The target was a transmembrane protein from Alphaproteobacteria.

Target sequence: MAAASSGQTTAQAVHAFWFEEATPEQWFVRDRAFDRAISERFGAAHQAACEARLDDWQATARGALALILLLDQFSRNIYRDDARAFAQDVLALEAAKQALARSFDQHRPDREKAFFYMPFMHSENLTVQEQSVALFKANQPASDNLRYAIEHHEIIAQFGRFPHRNQVLGRPSTPEEIAFLDAGGFNP

Starting nanobody sequence: QVQLQESGGGLVQAGGSLRLSCAASGTTIKFINFGWYRQAPGKEREFVAAIFFFGFTFYADSVKGRFTISRDNAKNTVYLQMNSLKPEDTAVYYCAVLNGGYVDPDDVKYWGQGTQVTVSS

Modelled complex:
Amino acid sequence: MAAASSGQTTAQAVHAFWFEEATPEQWFVRDRAFDRAISERFGAAHQAACEARLDDWQATARGALALILLLDQFSRNIYRDDARAFAQDVLALEAAKQALARSFDQHRPDREKAFFYMPFMHSENLTVQEQSVALFKANQPASDNLRYAIEHHEIIAQFGRFPHRNQVLGRPSTPEEIAFLDAGGFNP
Amino acid sequence: QVQLQESGGGLVQAGGSLRLSCAASGTTIKFINFGWYRQAPGKEREFVAAIFFFGFTFYADSVKGRFTISRDNAKNTVYLQMNSLKPEDTAVYYCAVLNGGYVDPDDVKYWGQGTQVTVSS
Repeated sequence: MAAASSGQTTAQAVHAFWFEEATPEQWFVRDRAFDRAISERFGAAHQAACEARLDDWQATARGALALILLLDQFSRNIYRDDARAFAQDVLALEAAKQALARSFDQHRPDREKAFFYMPFMHSENLTVQEQSVALFKANQPASDNLRYAIEHHEIIAQFGRFPHRNQVLGRPSTPEEIAFLDAGGFNP
Repeated sequence: QVQLQESGGGLVQAGGSLRLSCAASGTTIKFINFGWYRQAPGKEREFVAAIFFFGFTFYADSVKGRFTISRDNAKNTVYLQMNSLKPEDTAVYYCAVLNGGYVDPDDVKYWGQGTQVTVSS
């Protein structure tokens, strides 16, 4: 290998990056330079999370949230338009369920709470989607994030899955899904 | 296939206001992200503003605080309210269907036909 890895990434570094260094616009607007920065800086930590080597981060609310961010959010930044963006969604959801069982979300600012709940919003299971809407309704009823959760739920209620994932997952789209995608629909 | 038709352009004095409309047809817009872009003569098309399906908005620095993007899903229409207009805002303005969360003009999925905005000094 031509280059050595940088030093170990901490849960605090992941948390500070997402909530202090990044702006809300960077969370939602896709930017190739931002995605590349995440891959370069946090790629090793992301891999460790995928291999279940960071479970000790779940000892605290901030550490649990950092783990969820690696699995749920950074997967998407690192792997745009790639099946691997979604490969860790089950692990992210399980980490989120464990964090919520310990009430780790209840002491956190609203912007942090949203990311404890987003793994529920990313599930293709309708019951989990109902849990997502309930979480945002109970904890952030006035936020754009509740509307975001409702729209995710409606897609699963309509199609049983997220049609925008079909191509990268090798899933043939139905005629109704093709029409929806061709219109530019729901491609977060 | 989605079709986009802009309207509301015209000539306005510096400091004035215009409201652009973008009527979409061929689908309902509920789950679609939209943007406004502009192209001055001899320049590349540049991002102005975006509105995502869930209400999130994002603006180019040059227009932040002066322009407001909005949507009316019942009317299948997206708007750009342009206040405090400057001569450098002179351009053809285009409505666009975005490709997911990308705002780079090279990533746009569908373009409208464009409407001319001219700001006189």

Every structure and outcome here came from a prediction, and none was measured at the bench.

The first step changed the binder in three places: T to Y at position 27, F to L at position 52 and N to G at position 99. The modelled interface deteriorated sharply. In CDR1, Y27 touched only the target's A183, as threonine had. In CDR2, L52 kept target F28 but lost V29, and in CDR3, G99 gave up a hydrogen bond to target N187. Contacts also shifted elsewhere, so no single substitution could be blamed.

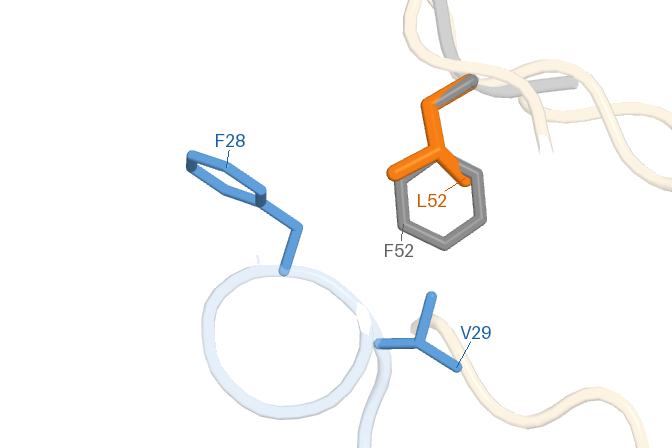
F to L at position 52 beside target F28 and V29, with the old side chain gray, the new one orange and target residues blue. In every panel, a dashed line is a polar contact in that particular model; the description keeps to bonds found in a majority of the models.

Next came F to D at position 54, in CDR2, which ranked far worse than the starting design. The phenylalanine had rested against target F28, D144, R147 and Y148, whereas the aspartate variant could not be placed reliably. A short, charged side chain was probably a poor substitute for a ring among aromatic neighbors.

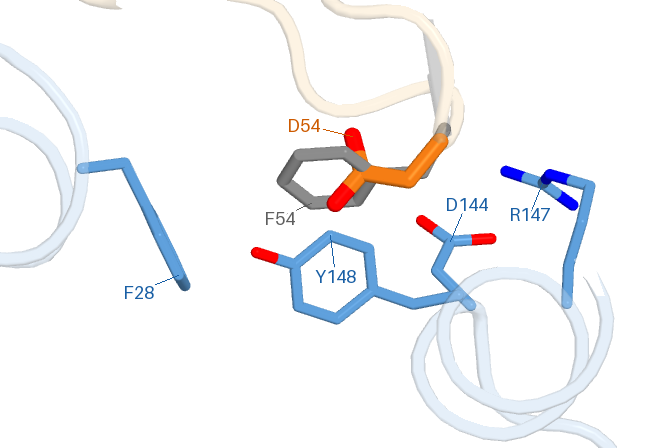
F to D at position 54, with target F28, D144, R147 and Y148.

The third step combined F to V at position 58, N to G at position 99 and G to T at position 101. It scored above the start and became the best design so far. In CDR3, T101 kept glycine's backbone hydrogen bond with target R30, added a hydrogen bond to the backbone of F28 and leaned on P188. G99 bonded to target N187 through its backbone, while V58 in CDR2 retained target E25 and V29. Threonine's new contacts were a plausible source of the gain, though it was not tested alone.

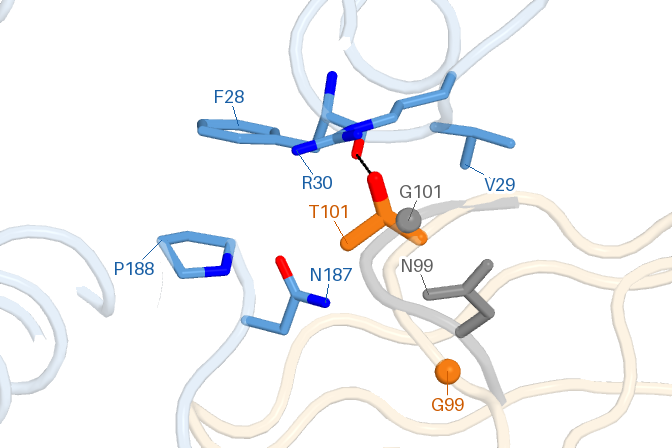
G to T at position 101 and N to G at position 99, with target F28, R30, N187 and P188.

G to M at position 100, in CDR3, was strongly disfavored by the calculation. Glycine had only grazed target N187, yet with methionine the binder's placement became uncertain. The loop may have needed glycine's flexibility, or lacked room for a long side chain.

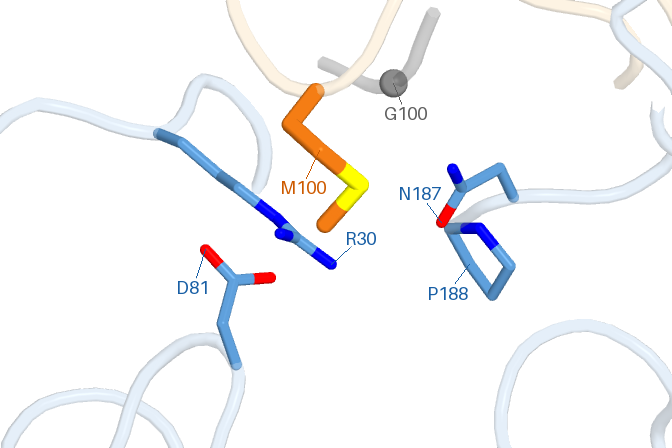
G to M at position 100, overlaid on the earlier pose near target R30, D81, N187 and P188.

With F to L at position 54, the binder scored far below the best design so far. The ring had contacted target F28, R147 and Y148, and no dependable pose emerged with leucine. Since leucine is also hydrophobic, this site seemed to call specifically for a broad, flat aromatic surface.

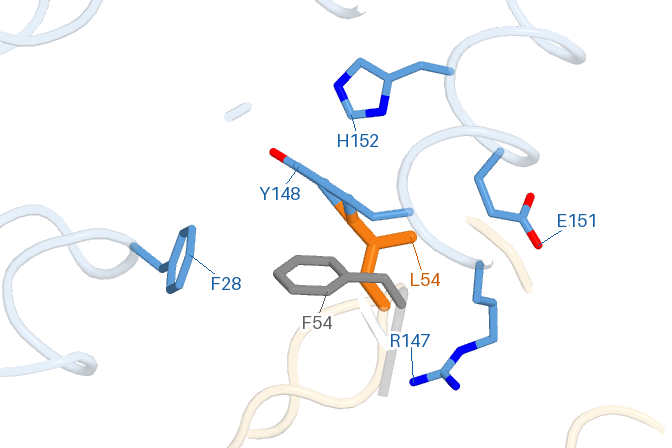
F to L at position 54, among target F28, R147, Y148, E151 and H152.

The sixth step paired V to F at position 58 with T to N at position 101, and ranked far worse. Both positions kept their target partners, so their own contacts did not explain the drop. Elsewhere, binder F31 lost its packing against target F186 and binder F53 lost target P188, perhaps reflecting a subtle shift in fit.

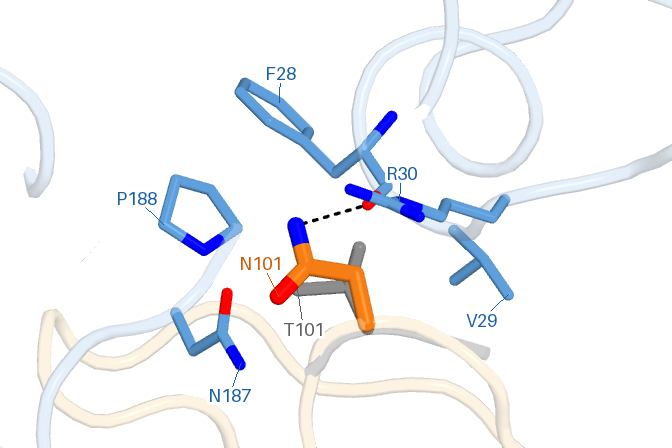
T to N at position 101, with target F28, R30 and P188.

F to I at position 31, together with V to N at position 58, made the modelled interface deteriorate greatly. In CDR1, F31 had nestled among target E151, I155, F180, G185 and F186, while binder V58 had met target E25 and V29. The variant had no trustworthy pose. Isoleucine may have underfilled the first site, or polar asparagine may have suited the second poorly.

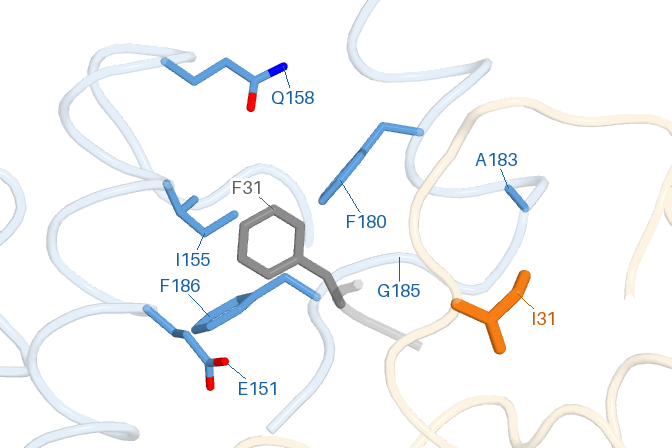
F to I at position 31, overlaid on the earlier pose near target E151, I155, F180 and F186.

The eighth step tried T to Y at position 27 alone. The modelled interface improved, and the substitution was carried forward. Threonine had reached only target A183, but tyrosine also covered A179 and F180, suggesting that the ring helped by spanning more of that helix. In the first step, amid different substitutions, it had not made those extra contacts.

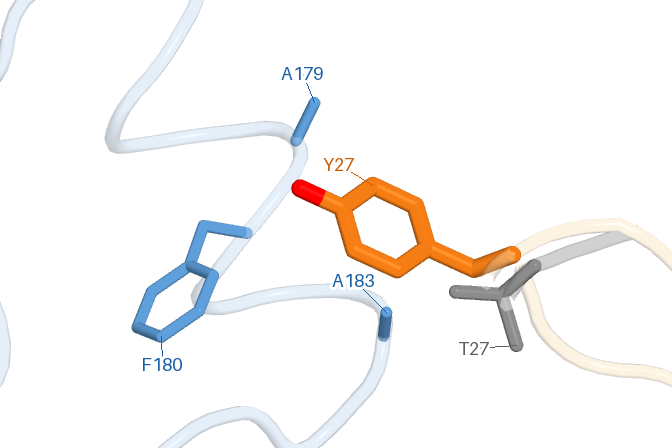
T to Y at position 27, beside target A179, F180 and A183.

T to I at position 101 ranked far worse than this updated design. Threonine had hydrogen-bonded to the backbone of target F28 and R30, and with isoleucine the prediction failed to settle on a pose. Both side chains branch near the backbone, but isoleucine is larger and has no hydroxyl, so the lost bonds likely mattered.

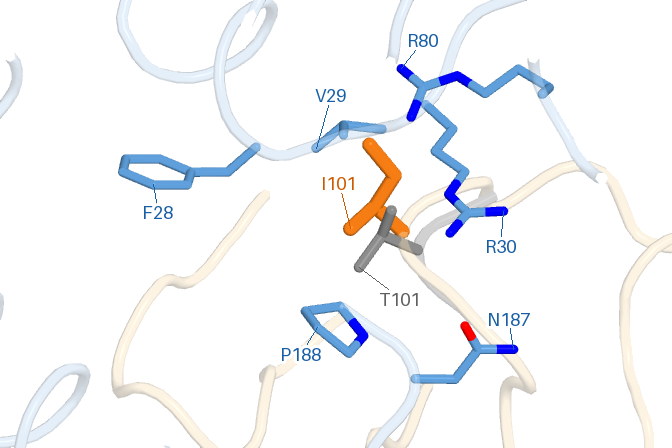
T to I at position 101, overlaid on the earlier pose near target F28, R30 and P188.

The tenth step made two CDR2 substitutions, F to L at position 52 and F to W at position 54. The calculation favored the pair, and both were kept. W54 held on to target F28 and Y148 and added packing and a backbone hydrogen bond with R147. The larger ring may have outweighed binder L52 losing target V29 and binder Y110 losing its packing on target D182. All three substitutions from the first step were now in the best design so far, a sign of how much context mattered.

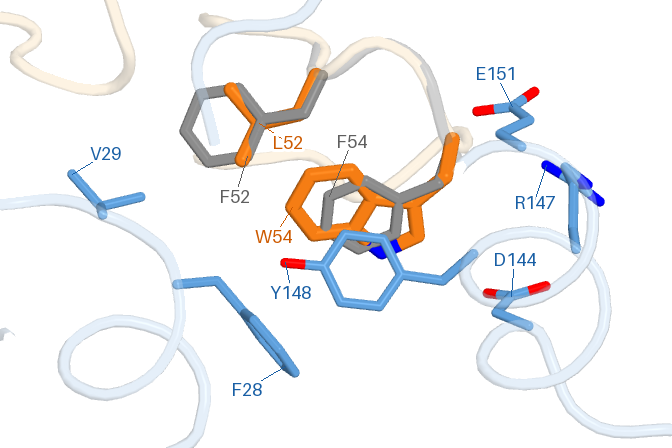
F to W at position 54 and F to L at position 52, with target F28, V29, R147 and Y148.

Then came N to S at position 33, D to L at position 107 and K to G at position 109, which together scored below the best design so far. In CDR3, L107 still touched target R32 but could not form aspartate's salt bridge, and G109 dropped lysine's contacts with target D182 and G184. In CDR1, S33 lost a faint contact with target N187. The missing charge pair was a reasonable suspect, though nearby binder residues Y102 and Y110 also changed contacts.

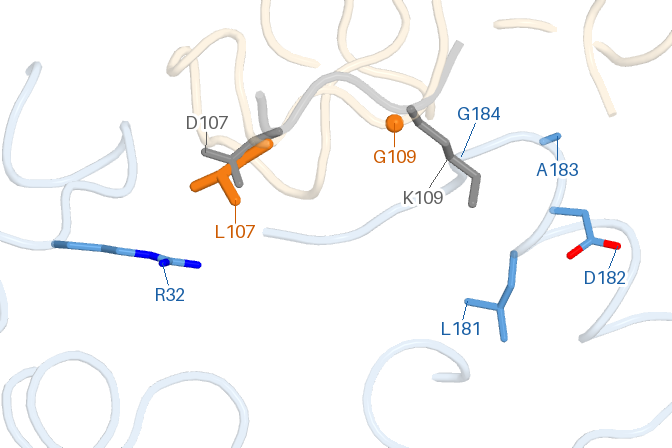
K to G at position 109 and D to L at position 107, with target R32, D182 and G184.

N to A at position 33 left the ranking essentially unchanged and was not adopted. Asparagine had merely brushed target N187, and alanine made no lasting contact. This tolerance suggested that the previous step's decline had come mainly from its CDR3 substitutions.

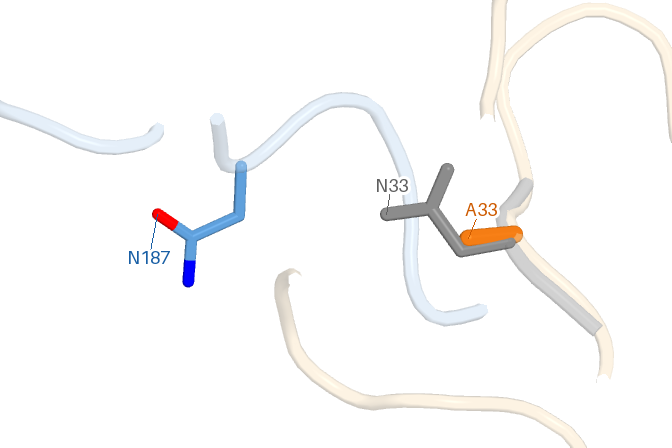
N to A at position 33, near target N187.

The thirteenth step brought Y to W at position 27, F to Y at position 56 and Y to R at position 102, and was heavily disfavored. Binder Y27 had lain along the target helix bearing F180, binder F56 against target P24, E25 and F28, and binder Y102 against target R30 and R32. An arginine facing two others might have been repelled, but without a reliable pose the cause stayed open.

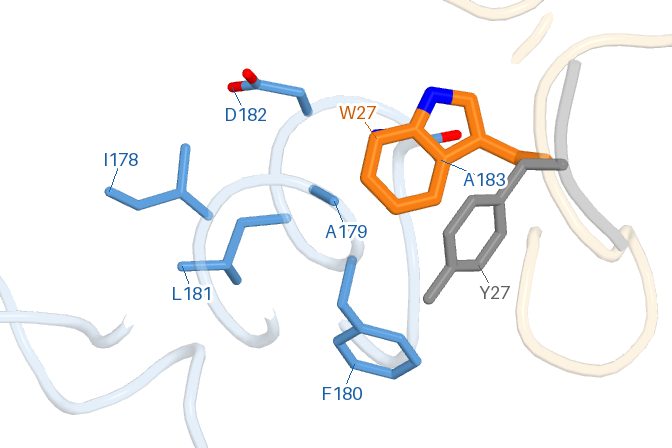
Y to W at position 27, overlaid on the earlier pose near target A179, F180 and A183.

W to F at position 54 with V to L at position 103 scored about level with the best design so far, which was retained. F54 contacted target F28, D144, R147 and Y148, and L103 in CDR3 met target V29 as valine had. Either ring appeared acceptable at position 54, a caution against crediting tryptophan alone for the tenth step's gain.

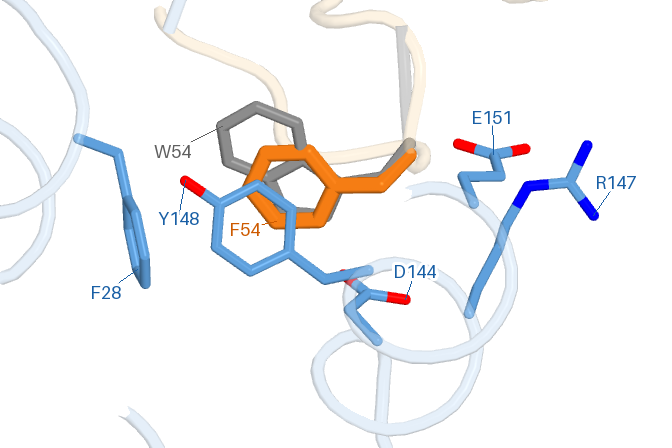
W to F at position 54, with target F28, D144, R147 and Y148.

Y to E at position 27 ranked worse and was set aside. Glutamate kept target A183 but lost A179 and F180, supporting the idea that tyrosine's value lay in covering that nonpolar patch.

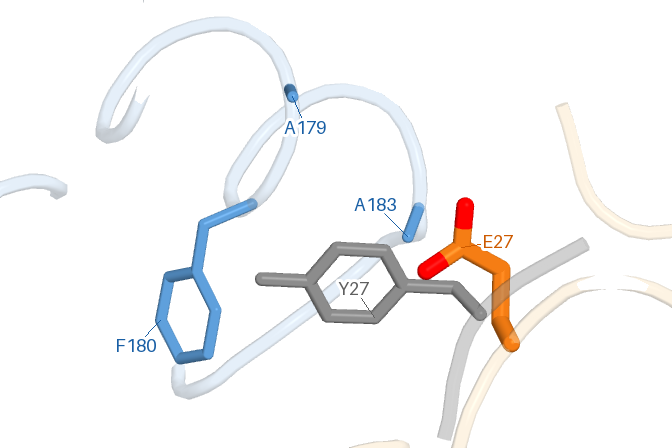
Y to E at position 27, beside target A179, F180 and A183.

The best design overall came from the tenth step and carried Y27, L52, W54, V58, G99 and T101. It ranked far better than the start, with a confidently predicted interface.

Final sequence: QVQLQESGGGLVQAGGSLRLSCAASGYTIKFINFGWYRQAPGKEREFVAAILFWGFTVYADSVKGRFTISRDNAKNTVYLQMNSLKPEDTAVYYCAVLGGTYVDPDDVKYWGQGTQVTVSS

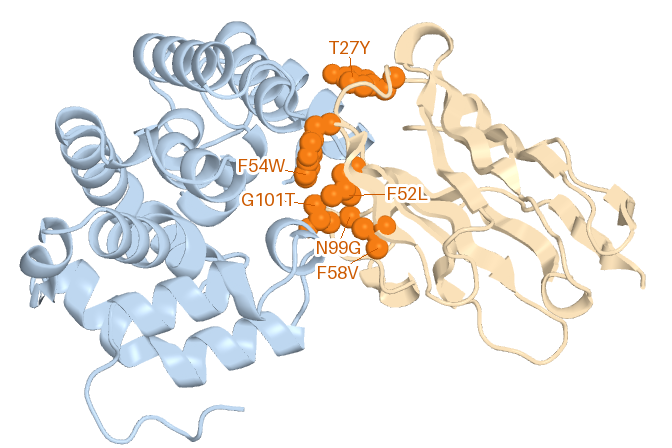
The final complex, with the target pale blue, the binder pale orange and side chains that differ from the start as orange spheres.

Against this target, the predictions favored aromatic packing supported by a few well-placed polar contacts. Binder position 54 did best with F or W against target F28, R147 and Y148, and position 27 with tyrosine across target A179, F180 and A183. Binder F31, F53, F56 and Y102 supplied further aromatic contacts, though none was tested alone. In CDR3, the favored arrangement was glycine at position 100 followed by threonine bonding to the target backbone at F28 and R30. Salt bridges from binder K30 to target E154 and from binder D107 to target R32 remained in the best design, while positions 33 and 103 seemed more forgiving.

The predictions argued against aspartate or leucine at binder position 54, methionine at 100, isoleucine at 101 and glutamate at 27. They also favored giving substitutions from a poorly ranked combination another try in different company.